The target is a DUF1810 domain-containing protein from an unclassified Clostridium.

Target sequence: MKKSLDRFLIAQQNYYHDAYEELKVGKKRSHWMWFIFPQIRGLGYSNMAIYYAIESREEAENYITDPTLGHNLIEISTVLLEIKDNDAKKVMGEPDDRKLQSCMTLFDTVAPEIDVFEKVLKKFFGGERDNRTLEILQSCDHRNE

Starting minibinder sequence: KTLYEKAAEWMNGNPVNVAGYLIASVDDLYVRGKISEKEFKRLSKAAEKMYKDALAEQKRRNQ

All structures and outcomes here are computed predictions, and none has been confirmed by experiment.

## Variant 1: R32→F, F40→E

The starting design served as the first template. Its R32, in helix 2, sat near the similarly charged target R98, while F40, in helix 3, lay against target Y45. The variant underperformed badly in silico, with no reliable placement on the target, and was dropped. Any relief from charge repulsion may have been outweighed by putting a carboxylate where an aromatic ring had been.

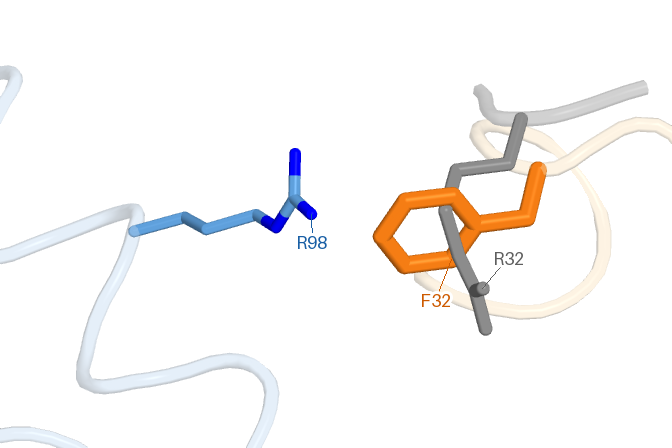
R32→F near target R98, with the old side chain in gray, the new one in orange and target residues in blue. Dashes in these pictures mark polar contacts in a single prediction; the text goes by what most predictions agree on, which may be fewer bonds.

## Variant 2: G20→L, Y21→N

In binder helix 2, G20 hydrogen-bonded through its backbone to target H31, and Y21 bonded to the backbone of target E94. The predicted effect was negative, so the template stayed. L20 pressed against target H31 and W34, N21 touched H31, and binder A24 gained contact with H31 and W34. Both hydrogen bonds were gone, however, and the added packing apparently did not compensate.

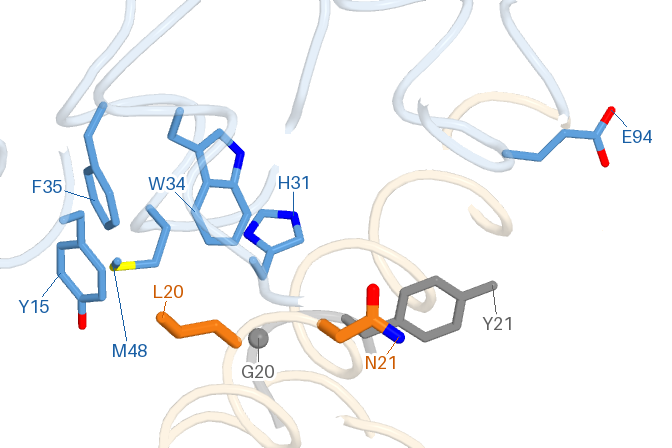
G20→L and Y21→N among target residues including H31, W34 and E94.

## Variant 3: N12→A, D27→N

Binder N12, in a loop, had no consistent partner. D27, in helix 2, nestled against target G44, Y45 and S46, hydrogen-bonding to the backbones of the last two. The pair was predicted to impair binding severely and was discarded. No trustworthy complex emerged. A carboxylate accepts bonds from backbone NH groups particularly well, so the neutral amide may have been a poor substitute.

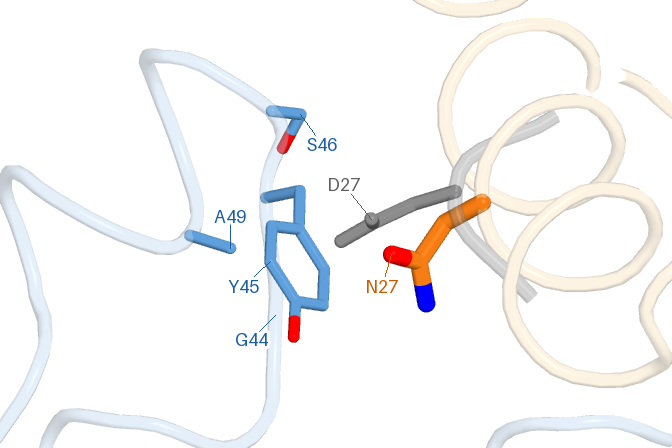
D27→N, overlaid on the template's pose, beside target G44, Y45 and S46.

## Variant 4: M11→L, N17→A, G20→H

Binder M11, in helix 1, and N17, in helix 2, both touched target S30. N17 also bonded to the backbone of target H31, the partner of binder G20. The predicted effect was strongly negative, and the changes were rejected. The binder's position became uncertain, plausibly because alanine removed a polar anchor while histidine crowded the same patch.

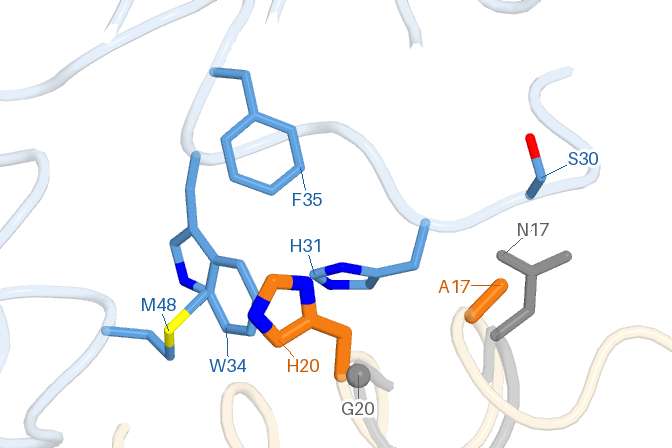
G20→H and N17→A, overlaid on the template's pose, near target S30, H31 and W34.

## Variant 5: Y21→Q, K52→F

Binder Y21 bonded to the backbone of target E94, whereas K52, in helix 3, made no lasting contact. This variant outperformed the template in silico and replaced it. Q21 kept the bond, F52 grazed target M48, and binder W10 gained a bond to the backbone of target K28. Glutamine may have reached where the shorter asparagine of variant 2 could not, but neither change can be credited alone.

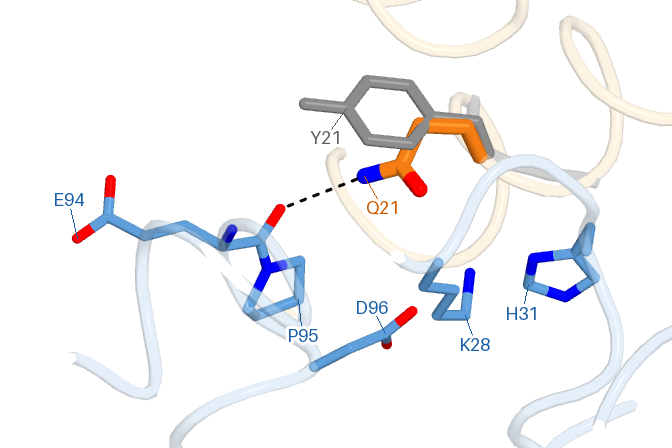
Y21→Q near target K28, H31 and E94.

## Variant 6: E9→V, E48→D

Binder E9, in helix 1, did not engage the target. E48, in helix 3, rested against target N47 and bonded to its side chain and backbone. Predicted binding was essentially unchanged, and the template was retained. V9 found no partner, while D48 kept only the side-chain bond to N47, suggesting that a shorter acid could do the essential job.

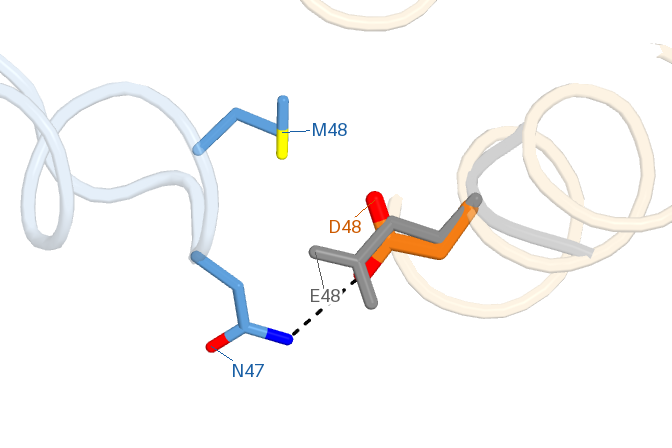
E48→D beside target N47 and M48.

## Variant 7: E9→F, D28→E, F40→L

Binder E9 had no partner, D28 in helix 2 touched target P95 and formed a salt bridge with target R98, and F40 met target Y45. In silico, the variant underperformed by a wide margin and was set aside. Yet F9 remained uninvolved, E28 kept the salt bridge, and L40 still met Y45. Binder D27 lost its packing with target S46, and binder E48 gained a bond to the backbone of target M48. These small shifts do not explain so large a drop.

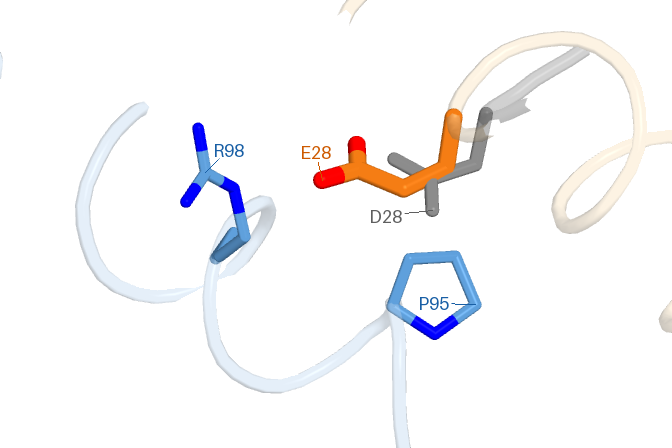
D28→E beside target P95 and R98.

## Variant 8: E9→M, A24→R

Alongside the noncontacting binder E9, this variant changed A24 in helix 2, which only brushed target H31, P95 and K99. The changes were predicted to impair binding and were not kept. M9 touched nothing consistently. R24 reached target M33, W34, D96 and K99, forming a salt bridge with D96, but also approached target K28. Placing a long cation among lysines may have cost more than the bridge returned.

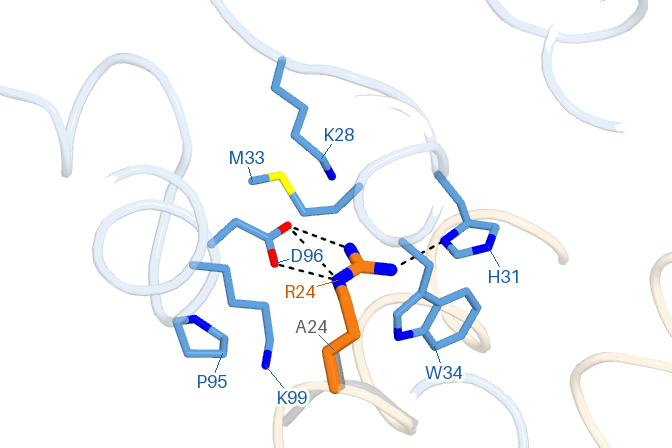
A24→R among target residues including K28, W34, D96 and K99.

## Variant 9: N17→Q, Q21→N, E48→V

These binder residues hydrogen-bonded to target H31, E94 and N47, respectively. The predicted effect was sharply negative, leaving the template in place. No dependable binding mode was found. Lengthening one amide, shortening another and removing an acid could have disrupted several bonds at once.

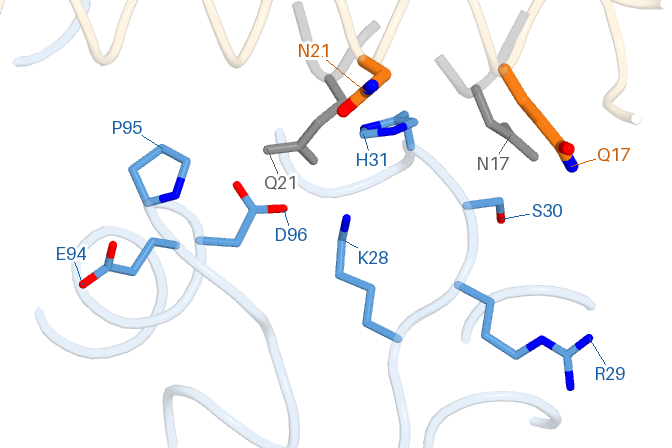
N17→Q and Q21→N near target S30, H31 and E94.

## Variant 10: G20→N, Y30→F, Y51→V

In this template, binder G20 only skimmed target H31 and W34. Y30, in helix 2, leaned on target Y45, and Y51, in helix 3, covered target W34 and M48. The variant fell far short of the template in silico and was abandoned. Its docking was unresolved, but added bulk at position 20 and lost aromatic surface at 51 are plausible causes.

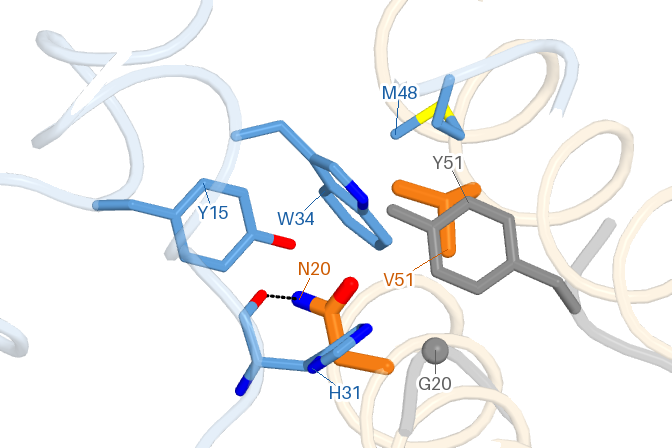
G20→N and Y51→V near target H31, W34 and M48.

## Variant 11: F40→A, E48→Y

Both changes fell in binder helix 3, where F40 contacted target Y45 and E48 bonded to target N47. They were predicted to impair binding greatly and were discarded. The model could not settle on a complex. Every variant lacking F40 had fared poorly, hinting that its ring mattered, although other changes always accompanied its loss.

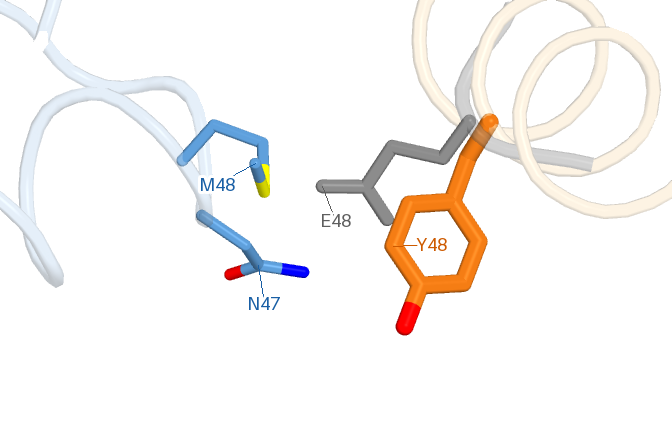
E48→Y, overlaid on the template's pose, beside target N47 and M48.

## Variant 12: I23→L, D28→F, R32→T

Along binder helix 2, I23 lay against target W34, D28 met target P95 and paired with target R98, and R32 sat near that same arginine. A large negative effect was predicted, and the template stood. With no credible pose to inspect, the cause is uncertain, though phenylalanine could not have preserved the salt bridge.

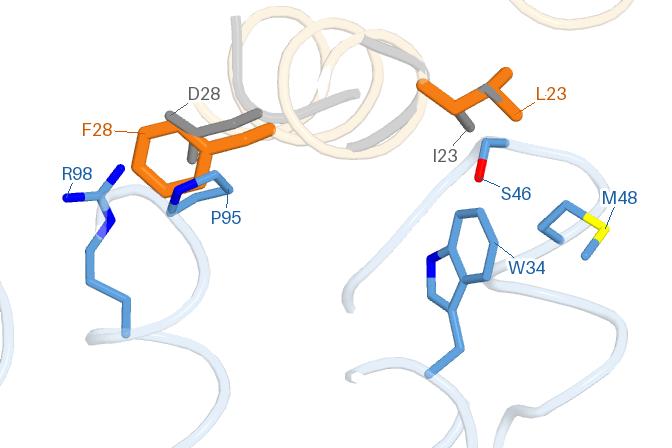
I23→L and D28→F, overlaid on the template's pose, near target W34, P95 and R98.

## Variant 13: W10→R, N17→D, A24→D

Binder W10 touched target K27, M92 and G93 and bonded to the backbone of K28. N17 engaged target S30 and H31, while A24 lightly contacted target H31, P95 and K99. Together the changes were predicted to improve binding, and this became the template.

R10 touched target G93 and bonded to the backbone of E94, while D17 kept the bond to H31. D24 hydrogen-bonded to target H31 and W34 and formed a salt bridge with K99, despite the nearby acid D96. Binder Q21 and E48 lost their bonds to the target backbone. A short acid seems to have suited the site around position 24 better than arginine had, though the gain belongs to the changes jointly.

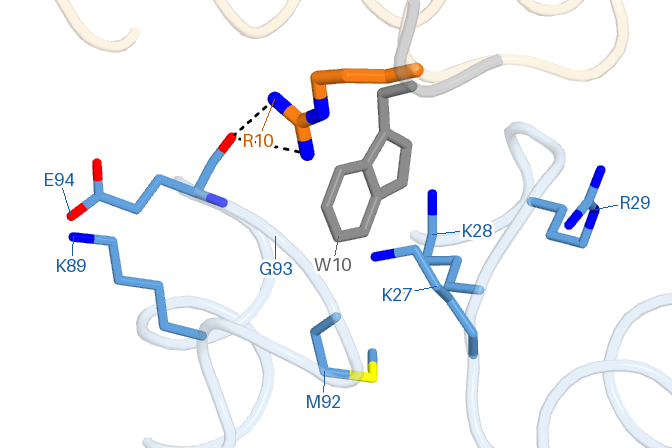
W10→R among target residues including K28, G93 and E94.

## Variant 14: N12→Y, D27→H, E48→V

Binder N12 now touched target R29, with a hydrogen bond between their backbones. D27 held the target's G44–S46 loop, and E48 bonded to target N47. The variant underperformed heavily in silico and was rejected. It could not be placed reliably, perhaps because neither histidine nor valine could reproduce the bonds of the acids they replaced.

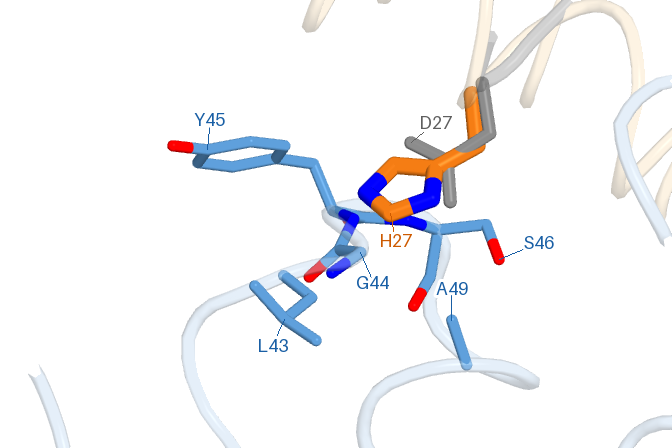
D27→H, overlaid on the template's pose, beside target G44, Y45 and S46.

## Variant 15: R10→T, E48→S

Binder R10 reached target G93 and E94, and E48 reached target N47. The predicted effect was negative, and neither change was kept. T10 merely grazed target K28 and R29, and S48 lost steady contact altogether. Binder Q21 regained its bond to target E94, while D27 stopped packing against target S46. Both new side chains were probably too short for the former partners.

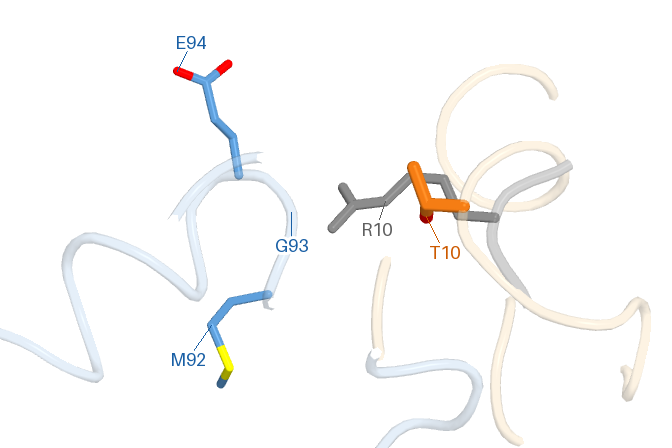
R10→T near target M92, G93 and E94.

## Variant 16: G20→A, E48→N

Binder G20 bonded through its backbone to target H31, and E48 bonded to target N47. This pair underperformed in silico, so the template held. A20 touched target H31 and W34 without that bond, N48 barely reached N47, and binder F52 lost contact with target M48. Even a methyl group may obstruct the close approach that glycine allows. Asparagine also missed the bond that the similarly sized aspartate had kept, suggesting a role for charge.

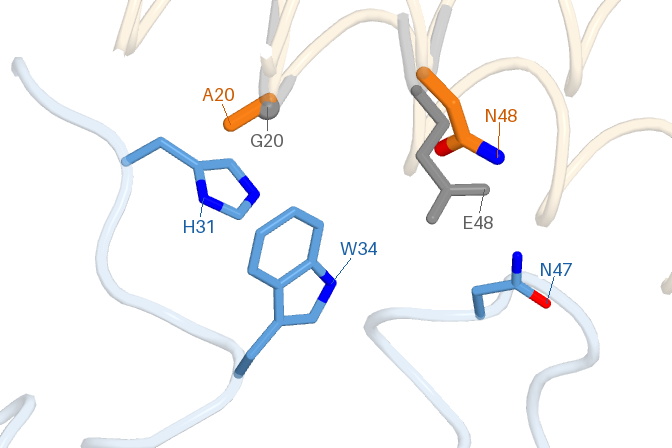
G20→A and E48→N near target H31, W34 and N47.

## Variant 17: L43→R, Q58→R

Neither binder L43 nor Q58, both in helix 3, had a consistent partner on the target. The predicted effect was positive, and the variant became the template. R58 formed a hydrogen bond with target Y15, R43 stayed out of contact, and binder R10 lost its packing with target G93. Arginine's reach may have extended the interface at position 58, although an indirect contribution from R43 cannot be excluded.

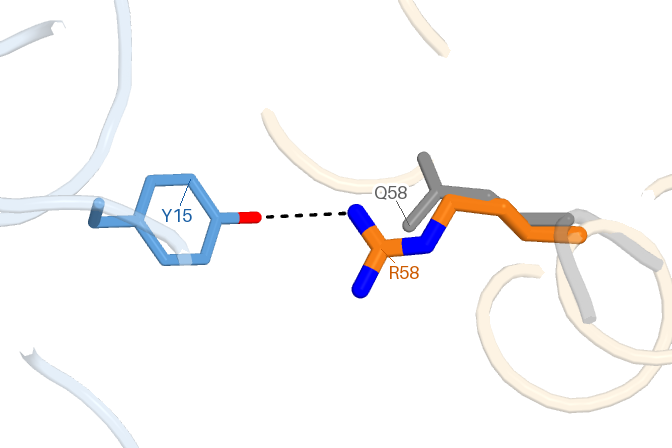
Q58→R beside target Y15.

## Variant 18: M11→I, Y30→H, E48→Q

Binder M11 lay along target R29, S30 and H31, Y30 met target Y45, and E48 bonded to target N47. The changes were predicted to impair binding and were dropped. I11 no longer reached H31, while H30 and Q48 kept their partners. Despite contacts gained elsewhere, including a bond from binder Q21 to target K28, the shorter branched chain, smaller ring or lost charge may have worsened the fit.

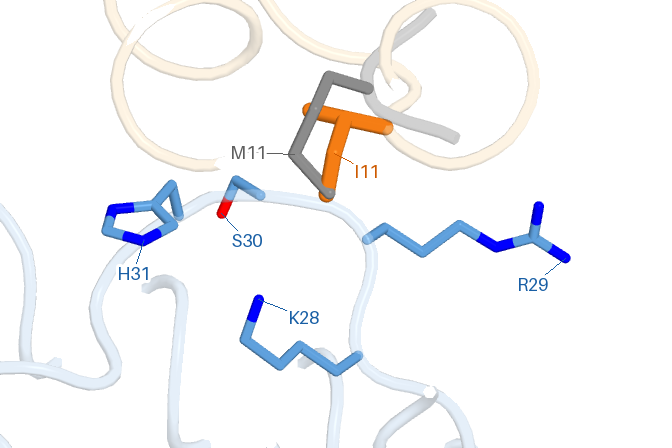
M11→I beside target R29, S30 and H31.

## Variant 19: D24→Q, D27→Y

Binder D24 bonded to target H31 and W34 and paired with K99, while D27 gripped the backbone of target Y45 and S46. The variant underperformed drastically in silico and was discarded. No convincing complex was obtained, consistent with losing two compact, charged anchors together.

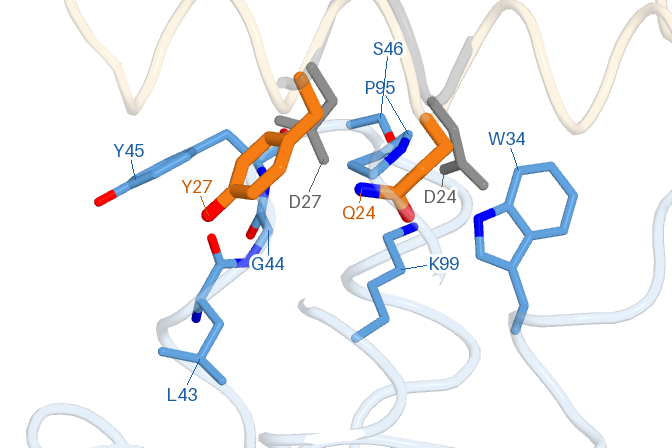
D27→Y and D24→Q, overlaid on the template's pose, near target W34, Y45, S46 and K99.

## What the target wants from a binder

Variant 17 was the best design overall, with a confidently modelled interface and far better predicted binding than the start. It carried W10→R, N17→D, Y21→Q, A24→D, L43→R, K52→F and Q58→R.

Final sequence: KTLYEKAAERMNGNPVDVAGQLIDSVDDLYVRGKISEKEFKRRSKAAEKMYFDALAERKRRNQ

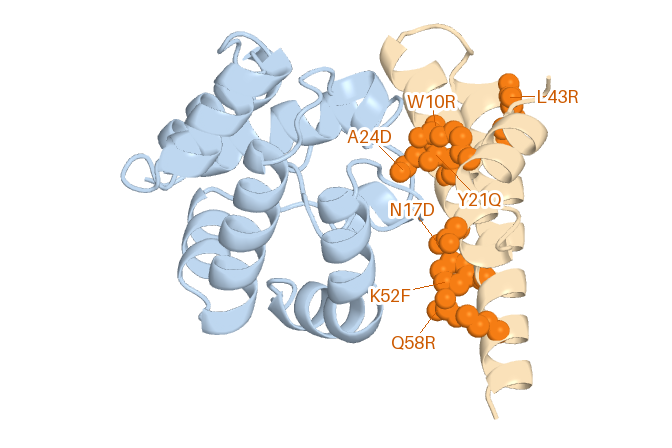
The final complex, with the target in pale blue, the binder in pale orange and side chains that differ from the start as orange spheres.

The predictions favor short acids along binder helix 2: D17 at the backbone of target H31, D24 among target H31, W34 and K99, D27 at the backbone of target Y45 and S46, and D28 opposite target R98. They also favor glycine at binder position 20 and an acid at 48, facing target N47.

Around these polar anchors, the favored design keeps nonpolar or aromatic surface: binder M11 along target R29–H31, I23 and Y51 against target W34, Y51 and F52 against target M48, and Y30, V31 and F40 around target Y45. Long side chains at the edges, binder R10 and R58, reach target E94 and Y15.

Because changes always came in groups, each preference is an inference. The predictions argue most consistently against adding a side chain at binder position 20, replacing D27 or F40, and removing the charge at 48. They also discourage arginine at 24 and adding contacts at the expense of well-placed hydrogen bonds.